# Mutations in a minibinder against a Parabacteroides LytTR family transcriptional regulator

Target sequence: MEILILKENSFVCSHKGGLVTFSYEDLVSIECEKPLIRLRLNEMTISIKTTLCNIENHLDVFFVRVNRQVIVNMKYAIQIISNPKEDRIQLKNGLEYKISERKKRNVRLSFLQYV

Starting binder: SLAEEARDLYEGSSPSQFLLQMLYRHPRELLRLFSEALREYGSEEARRAYERIRRRVEAGRRPISAEIRSALRPQSPRILEALARELYEAIAAQ

Predicted complex (target, then binder):
Amino acid sequence: MEILILKENSFVCSHKGGLVTFSYEDLVSIECEKPLIRLRLNEMTISIKTTLCNIENHLDVFFVRVNRQVIVNMKYAIQIISNPKEDRIQLKNGLEYKISERKKRNVRLSFLQYV
Amino acid sequence: SLAEEARDLYEGSSPSQFLLQMLYRHPRELLRLFSEALREYGSEEARRAYERIRRRVEAGRRPISAEIRSALRPQSPRILEALARELYEAIAAQ
Repeated sequence: MEILILKENSFVCSHKGGLVTFSYEDLVSIECEKPLIRLRLNEMTISIKTTLCNIENHLDVFFVRVNRQVIVNMKYAIQIISNPKEDRIQLKNGLEYKISERKKRNVRLSFLQYV
Repeated sequence: SLAEEARDLYEGSSPSQFLLQMLYRHPRELLRLFSEALREYGSEEARRAYERIRRRVEAGRRPISAEIRSALRPQSPRILEALARELYEAIAAQ
């Protein structure tokens, strides 16, 4: 049985046969890979069955959608890399994500505001 | 510009995230505009929570994002959509 409880500032989920809890602020990034949501923390990754919309409503201002599949915690962002073909955002844990064209302005504003 | 930022967020975010981001980033510019939307669509609890936020901002302090999020959380999706639309339209009318 898979458990997911979304509280105001934390969540409880099933992981490796037990239950774990995390503050939303411990999330580095969130990846949507239908029908799962992959929660990236510094040292571990948790996959849960929920929607991005469900989790998004619990996130503070420094979480920013960078493309259709990924939300990034700007507290973990290092830089925005601009290339002629695409922009990317680089995170402290080594992950990088594409920034979709529609999201470029908000991602840049959010980076300046929250990093 | 404020209108461009609002358009990007309104079109690219949920109603609650649009409201959270805009009110957090631009409290001084948007206080009166949002109060009109709350009068039409907001619950009494939302109005009271907004008054606390407004008093903080009028005292020269930054809003607390958790307070904004808590004020928005109890509202139905339909009310959040109405509030977001009203704020967005008010910004565009500036």

All structures and binding changes described here are computed predictions, not measurements.

## R39→S

Upon R39→S, the complex is predicted to form about as readily as before. Neither side chain at this position in the binder's helix 3 makes steady contact with the target. The starting design remains the reference.

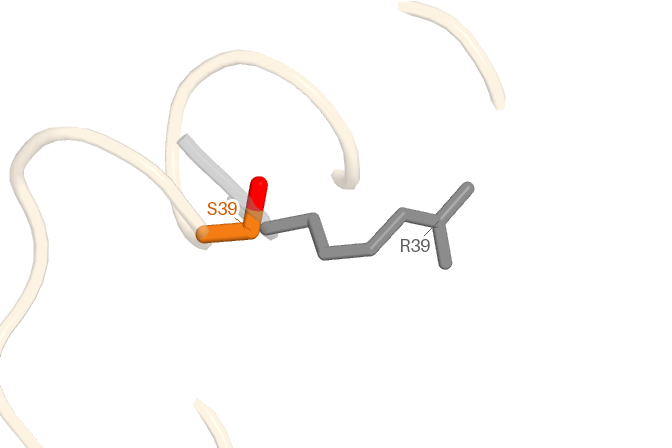
R39→S, with no target residue near enough to draw; close-ups show old side chains in gray, new ones in orange and target residues in blue. In every panel, a dashed line is a polar contact in that particular model; the description keeps to bonds found in a majority of the models.

## L9→M + L20→I

If L9→M + L20→I is introduced, predicted binding weakens greatly, so the reference stands. In helix 1, methionine preserves leucine's contact with target N106. In helix 2, isoleucine only grazes target V61, against which leucine rested, perhaps because branching nearer the backbone fits poorly. Binder E4 also stops lying against target R105.

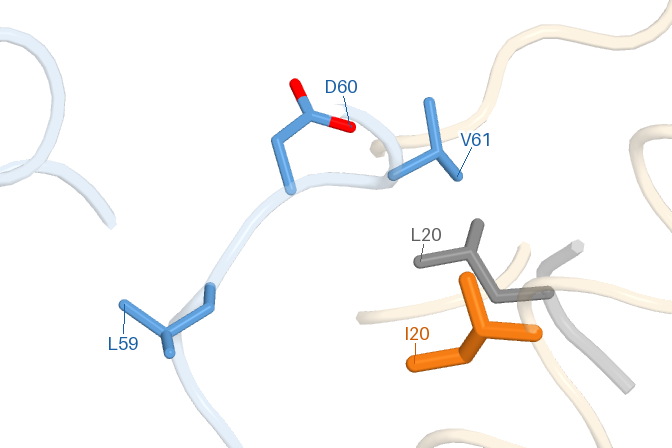
L20→I beside target L59, D60 and V61.

## S16→Y

Once S16→Y is adopted, the binder is predicted to bind more tightly, and this variant becomes the reference. The helix 2 serine formed a hydrogen bond with target N57; tyrosine bonds to that residue's backbone and also lies against it. The ring plausibly adds buried surface while retaining a hydroxyl.

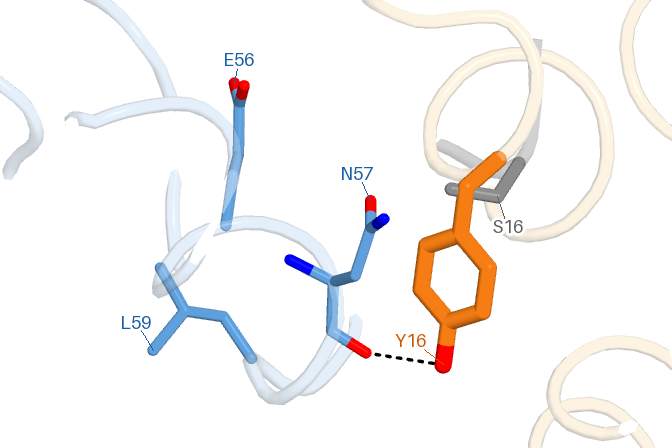
S16→Y beside target E56, N57 and L59.

## Q21→F + R25→K

What Q21→F + R25→K produces is far weaker predicted binding, and the pair is discarded. In the reference's helix 2, Q21 donates or accepts hydrogen bonds with the target's V61 backbone and Y114, while R25 bonds to target N106, S110 and Y114. Phenylalanine lacks polar groups and lysine offers fewer donors than arginine, but the variant cannot be placed reliably enough to assess its contacts.

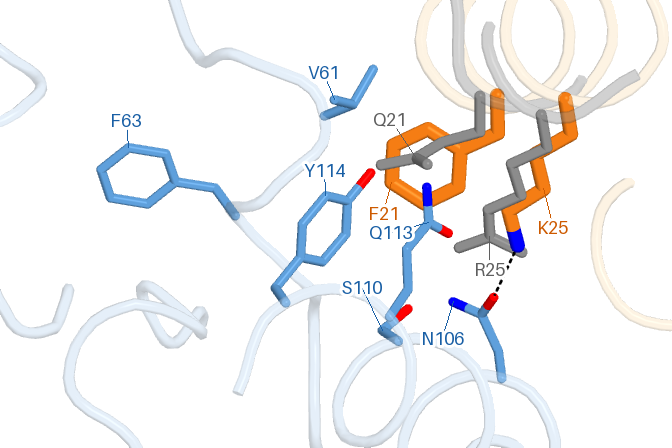
Q21→F + R25→K near target V61, N106, S110 and Y114.

## Y16→R + R25→G

By the model's account, Y16→R + R25→G is a large loss for binding, leaving the reference unchanged. The pair removes the ring beside target N57 and the arginine serving target N106, S110 and Y114. Glycine may also destabilize helix 2. The modelled arrangement is too uncertain to interpret further.

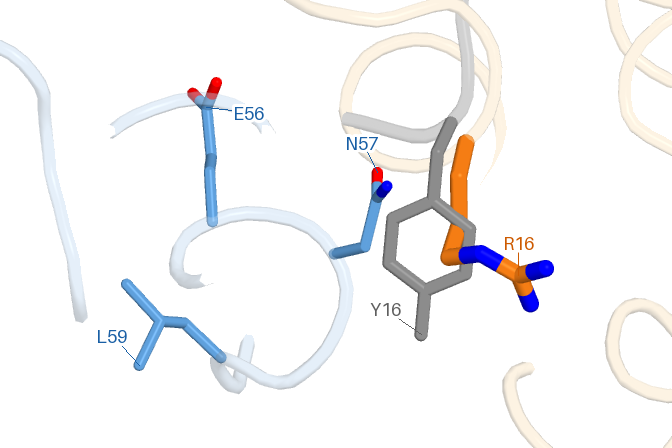
Y16→R beside target E56, N57 and L59.

## E11→D + Y24→M

Upon E11→D + Y24→M, the complex is predicted to form less readily, and the reference is retained. D11 in helix 1 gains a salt bridge to target R102, which glutamate only brushed. In helix 2, methionine keeps tyrosine's contact with target V61 but not with Y114. Binder Q21 loses its bond to Y114 too, suggesting that the ring supports its polar neighbours.

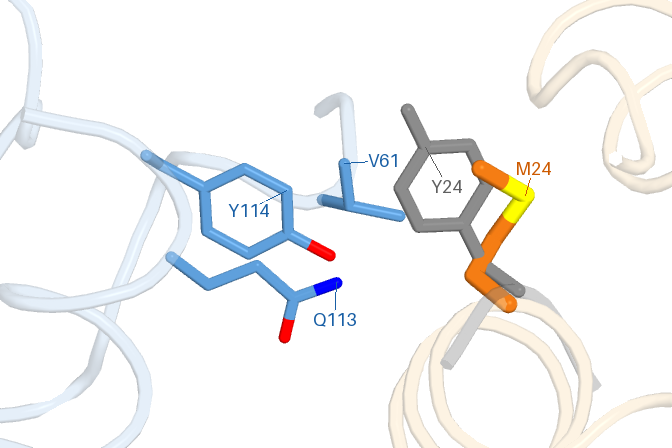
Y24→M beside target V61, Q113 and Y114.

## Y24→M + R62→F

If Y24→M + R62→F is introduced, predicted binding falls sharply, so neither mutation is kept. Binder positions 21 and 24 again lose their contacts with target Y114. The loop residue R62 only skims target Q113, and phenylalanine finds no steady partner, which hardly explains the steeper decline.

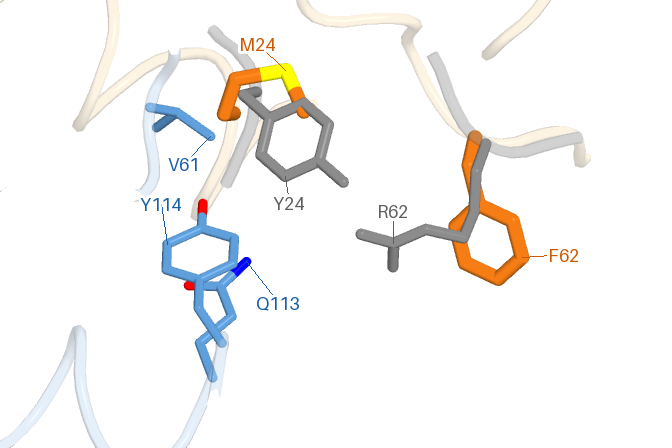
Y24→M + R62→F near target V61, Q113 and Y114.

## E5→I + R7→A

Once E5→I + R7→A is made in helix 1, the binder is expected to bind more loosely, and the reference stays. Isoleucine meets target L109 as glutamate did, while alanine removes a positive charge near target R105. Both changes look chemically reasonable, and the contacts do not explain the loss.

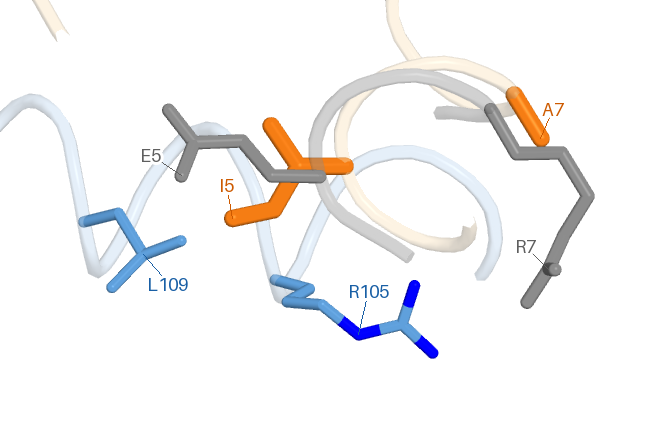
E5→I + R7→A beside target R105 and L109.

## Q17→W + Q21→F

What Q17→W + Q21→F produces is much weaker predicted binding, and it is not carried forward. In helix 2, tryptophan lies against target E56 and L59 and bonds to E56, but gives up glutamine's bonds to their backbones. F21 still contacts target V61, yet cannot bond to its backbone or to Y114. Nonpolar surface seems a poor substitute for these polar links.

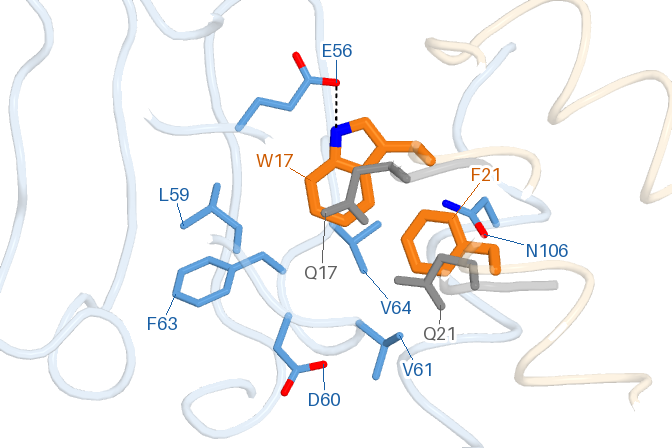
Q17→W + Q21→F near target E56, L59 and V61.

## Y16→A

In the prediction, Y16→A is a loss for binding, so tyrosine is retained. Alanine scarcely reaches target N57, losing both the backbone hydrogen bond and the close fit. This single mutation isolates the contribution of the tyrosine side chain.

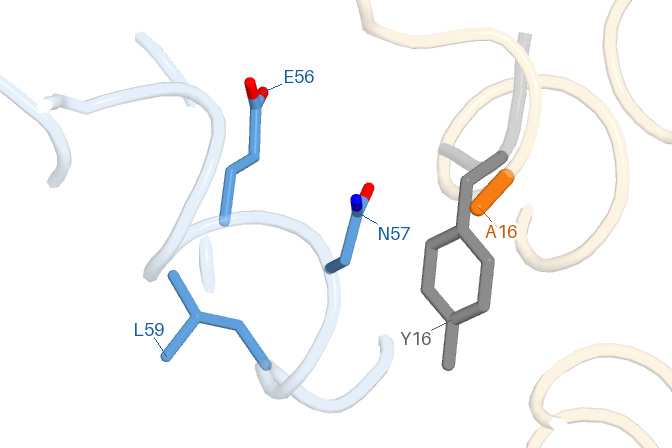
Y16→A beside target E56, N57 and L59.

## R25→K + R73→Q

Upon R25→K + R73→Q, the complex is predicted to form less readily, and the reference holds. Lysine still bonds to target N106 and S110, but both it and binder Q21 lack the reference's bonds to target Y114. In helix 5, glutamine gives up arginine's close contact and salt bridge with target E8. Either change could contribute.

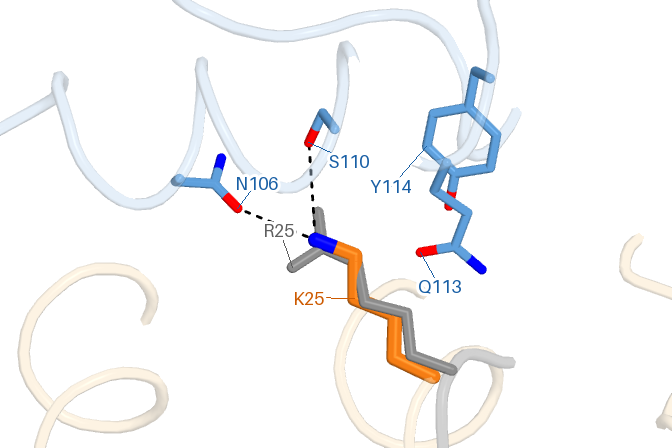
R25→K beside target N106, S110 and Y114.

## V57→I + R73→M

If V57→I + R73→M is introduced, predicted binding improves, making this the new reference. Binder position 57, in helix 4, has no steady target contact before or after. Methionine gives up the salt bridge to target E8 but nestles against both E8 and H58, so a flexible nonpolar chain may suit this site, although its effect is not isolated. Binder S14 also gains a bond to target N57, and binder Y16 shifts its bond to the target's L59 backbone.

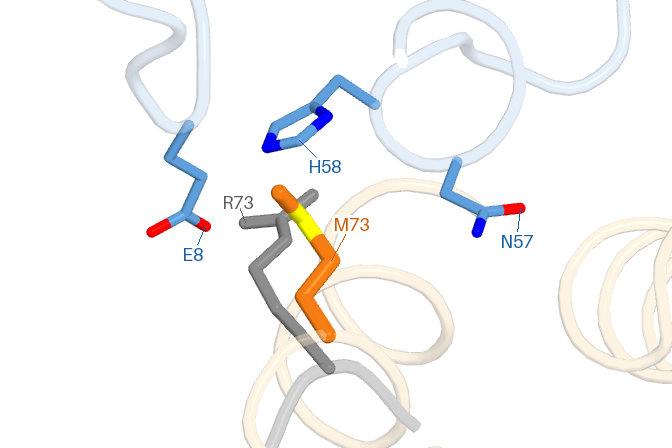
R73→M beside target E8, N57 and H58.

## E4→D + L20→Y

Once E4→D + L20→Y is made, the binder is predicted to bind far more loosely, so the pair is dropped. The shorter aspartate in helix 1 loses the salt bridge to target R105. Tyrosine keeps leucine's contacts with target D60 and V61 and adds a bond to D60. However, binder S14 and Q17 lose their hydrogen bonds, suggesting that the ring displaces helix 2.

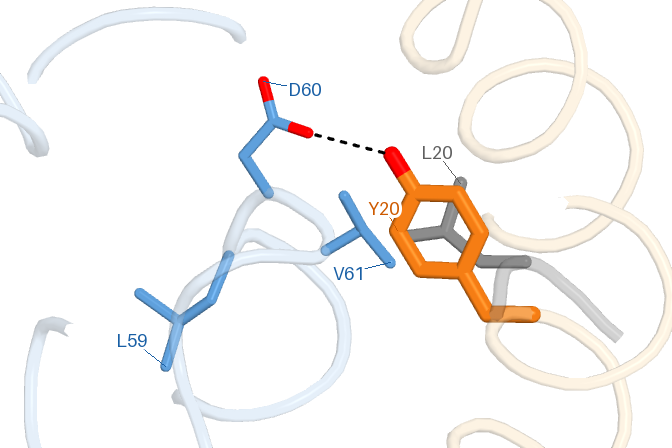
L20→Y beside target L59, D60 and V61.

## Y24→H + M73→S

What Y24→H + M73→S produces is far weaker predicted binding, leaving the reference in place. Histidine contacts target V61 and Y114 and bonds to the latter, while binder R25 loses its own bond to Y114. Serine appears too short to maintain methionine's contacts with target E8 and H58.

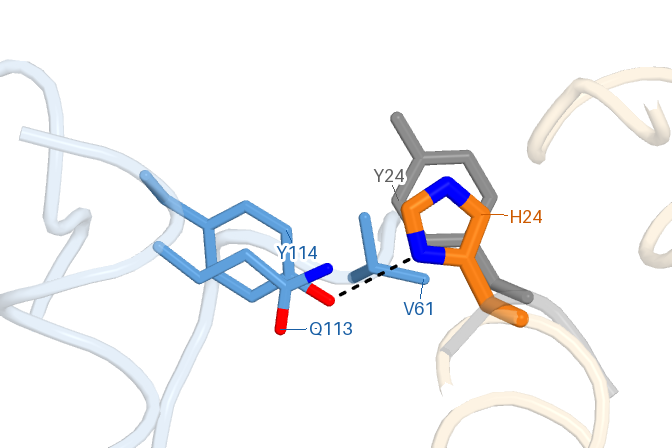
Y24→H beside target V61, Q113 and Y114.

## E4→S + Q17→A

As modelled, E4→S + Q17→A makes little difference to binding, and the reference is unchanged. Serine loses the salt bridge to target R105, and alanine loses the bonds to the target's E56 and L59 backbones. These interactions therefore seem dispensable, which points toward L20→Y and Q21→F as likelier causes of the earlier losses involving binder positions 4 and 17.

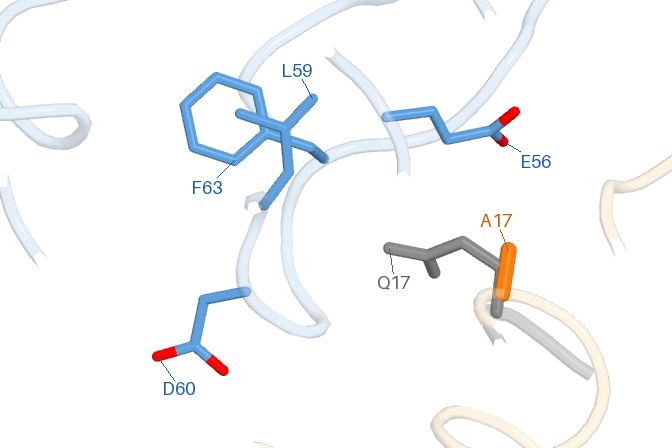
Q17→A near target E56, L59 and D60.

## R25→H + S65→L

Upon R25→H + S65→L, the complex is predicted to form far less readily, and both mutations are set aside. Histidine lacks the reach that lets arginine span target N106, S110 and Y114. In helix 5, leucine cannot reproduce serine's bond to target D60 and may crowd V61. No dependable model of the complex emerges to test these inferences.

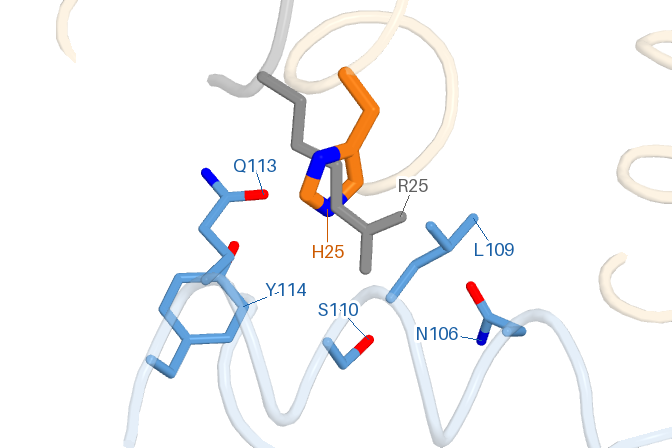
R25→H near target N106, S110 and Y114.

## Y24→R + S70→T

If Y24→R + S70→T is introduced, predicted binding weakens markedly, so the reference remains. Arginine contacts target V61 but not Y114, and binder R25 again loses its bond to Y114. In helix 5, threonine fails to keep serine's bond to target E8 despite having a hydroxyl, possibly because branching restricts its orientation.

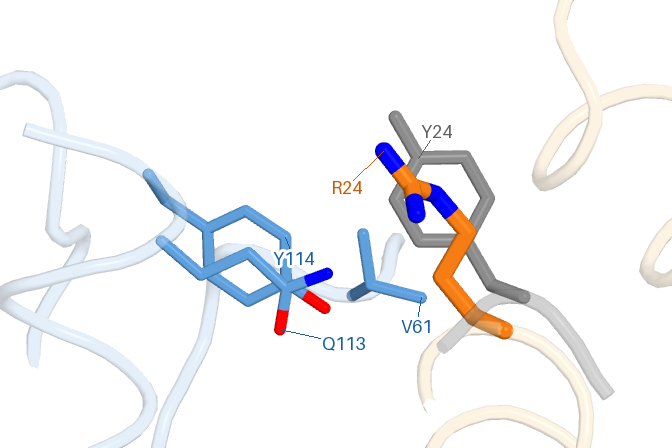
Y24→R beside target V61, Q113 and Y114.

## Q17→N + E40→R

Once Q17→N + E40→R is adopted, the binder is predicted to bind more tightly, and the variant becomes the reference. Asparagine stays against target E56 but forgoes glutamine's backbone bonds. Position 40, in helix 3, has no steady target contact with either side chain. The contacts do not account for the gain, and neither mutation can be credited alone.

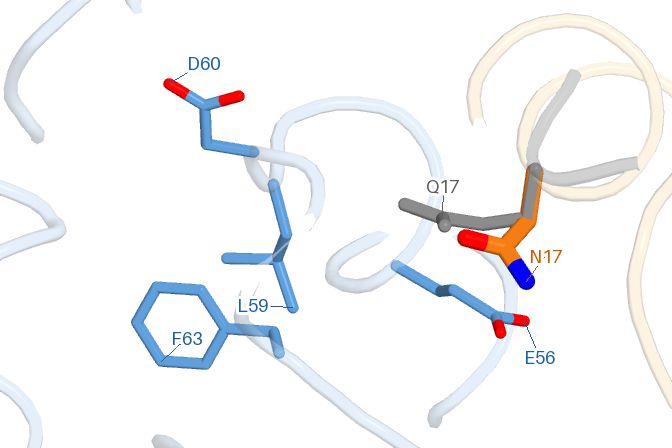
Q17→N near target E56, L59 and D60.

## E11→M + Y24→W

What E11→M + Y24→W produces is weaker predicted binding, and it is not retained. Methionine removes the salt bridge that E11 makes with target R102 in this reference. Tryptophan contacts target V61 and Y114 and bonds to Y114, but binder R25 loses its bond there, as it did beside H24.

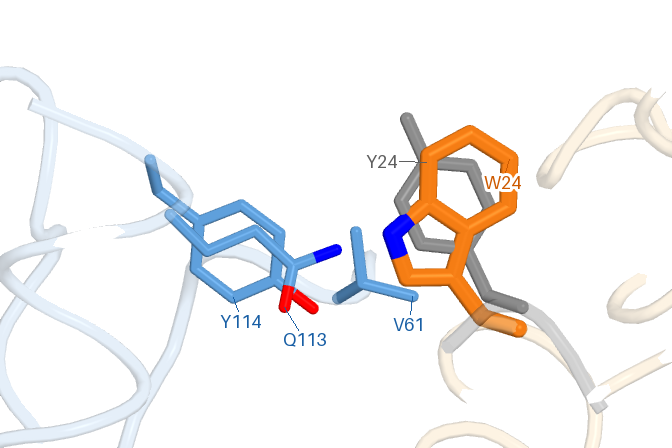
Y24→W beside target V61, Q113 and Y114.

## The resulting design and the target's preferences

The best design carries S16→Y + Q17→N + E40→R + V57→I + R73→M. Its predicted binding is far better than that of the start, and its interface is modelled with confidence.

Final binder: SLAEEARDLYEGSSPYNFLLQMLYRHPRELLRLFSEALRRYGSEEARRAYERIRRRIEAGRRPISAEIRSALMPQSPRILEALARELYEAIAAQ

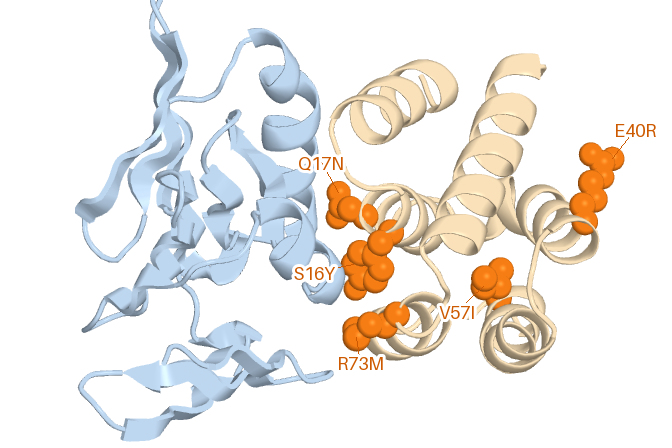
The final complex, with the target in pale blue, the binder in pale orange and side chains that differ from the start as orange spheres.

The predictions favor a binder whose helix 2 covers target V61 and preserves the hydrogen bonds around target Y114. This means leucine at 20, a polar amide at 21, tyrosine at 24 and a long, multiply donating arginine at 25. Every replacement at these positions accompanies weaker predicted binding, though always alongside another mutation. The cleanest evidence is at binder position 16, where tyrosine beside target N57 outperforms both serine and alanine.

On helix 5, the predictions favor small hydroxyl side chains at 65 and 70, facing target D60 and E8, and methionine at 73 against target E8 and H58. Helix 1 presents acidic residues to target R102 and R105, although binder E4 appears replaceable, as does Q17 in helix 2.

The changes to avoid are aromatic rings at binder positions 20 and 21, shorter side chains at 25 or 73, and substitutions at 24, each of which costs Q21 or R25 its modelled bond to target Y114.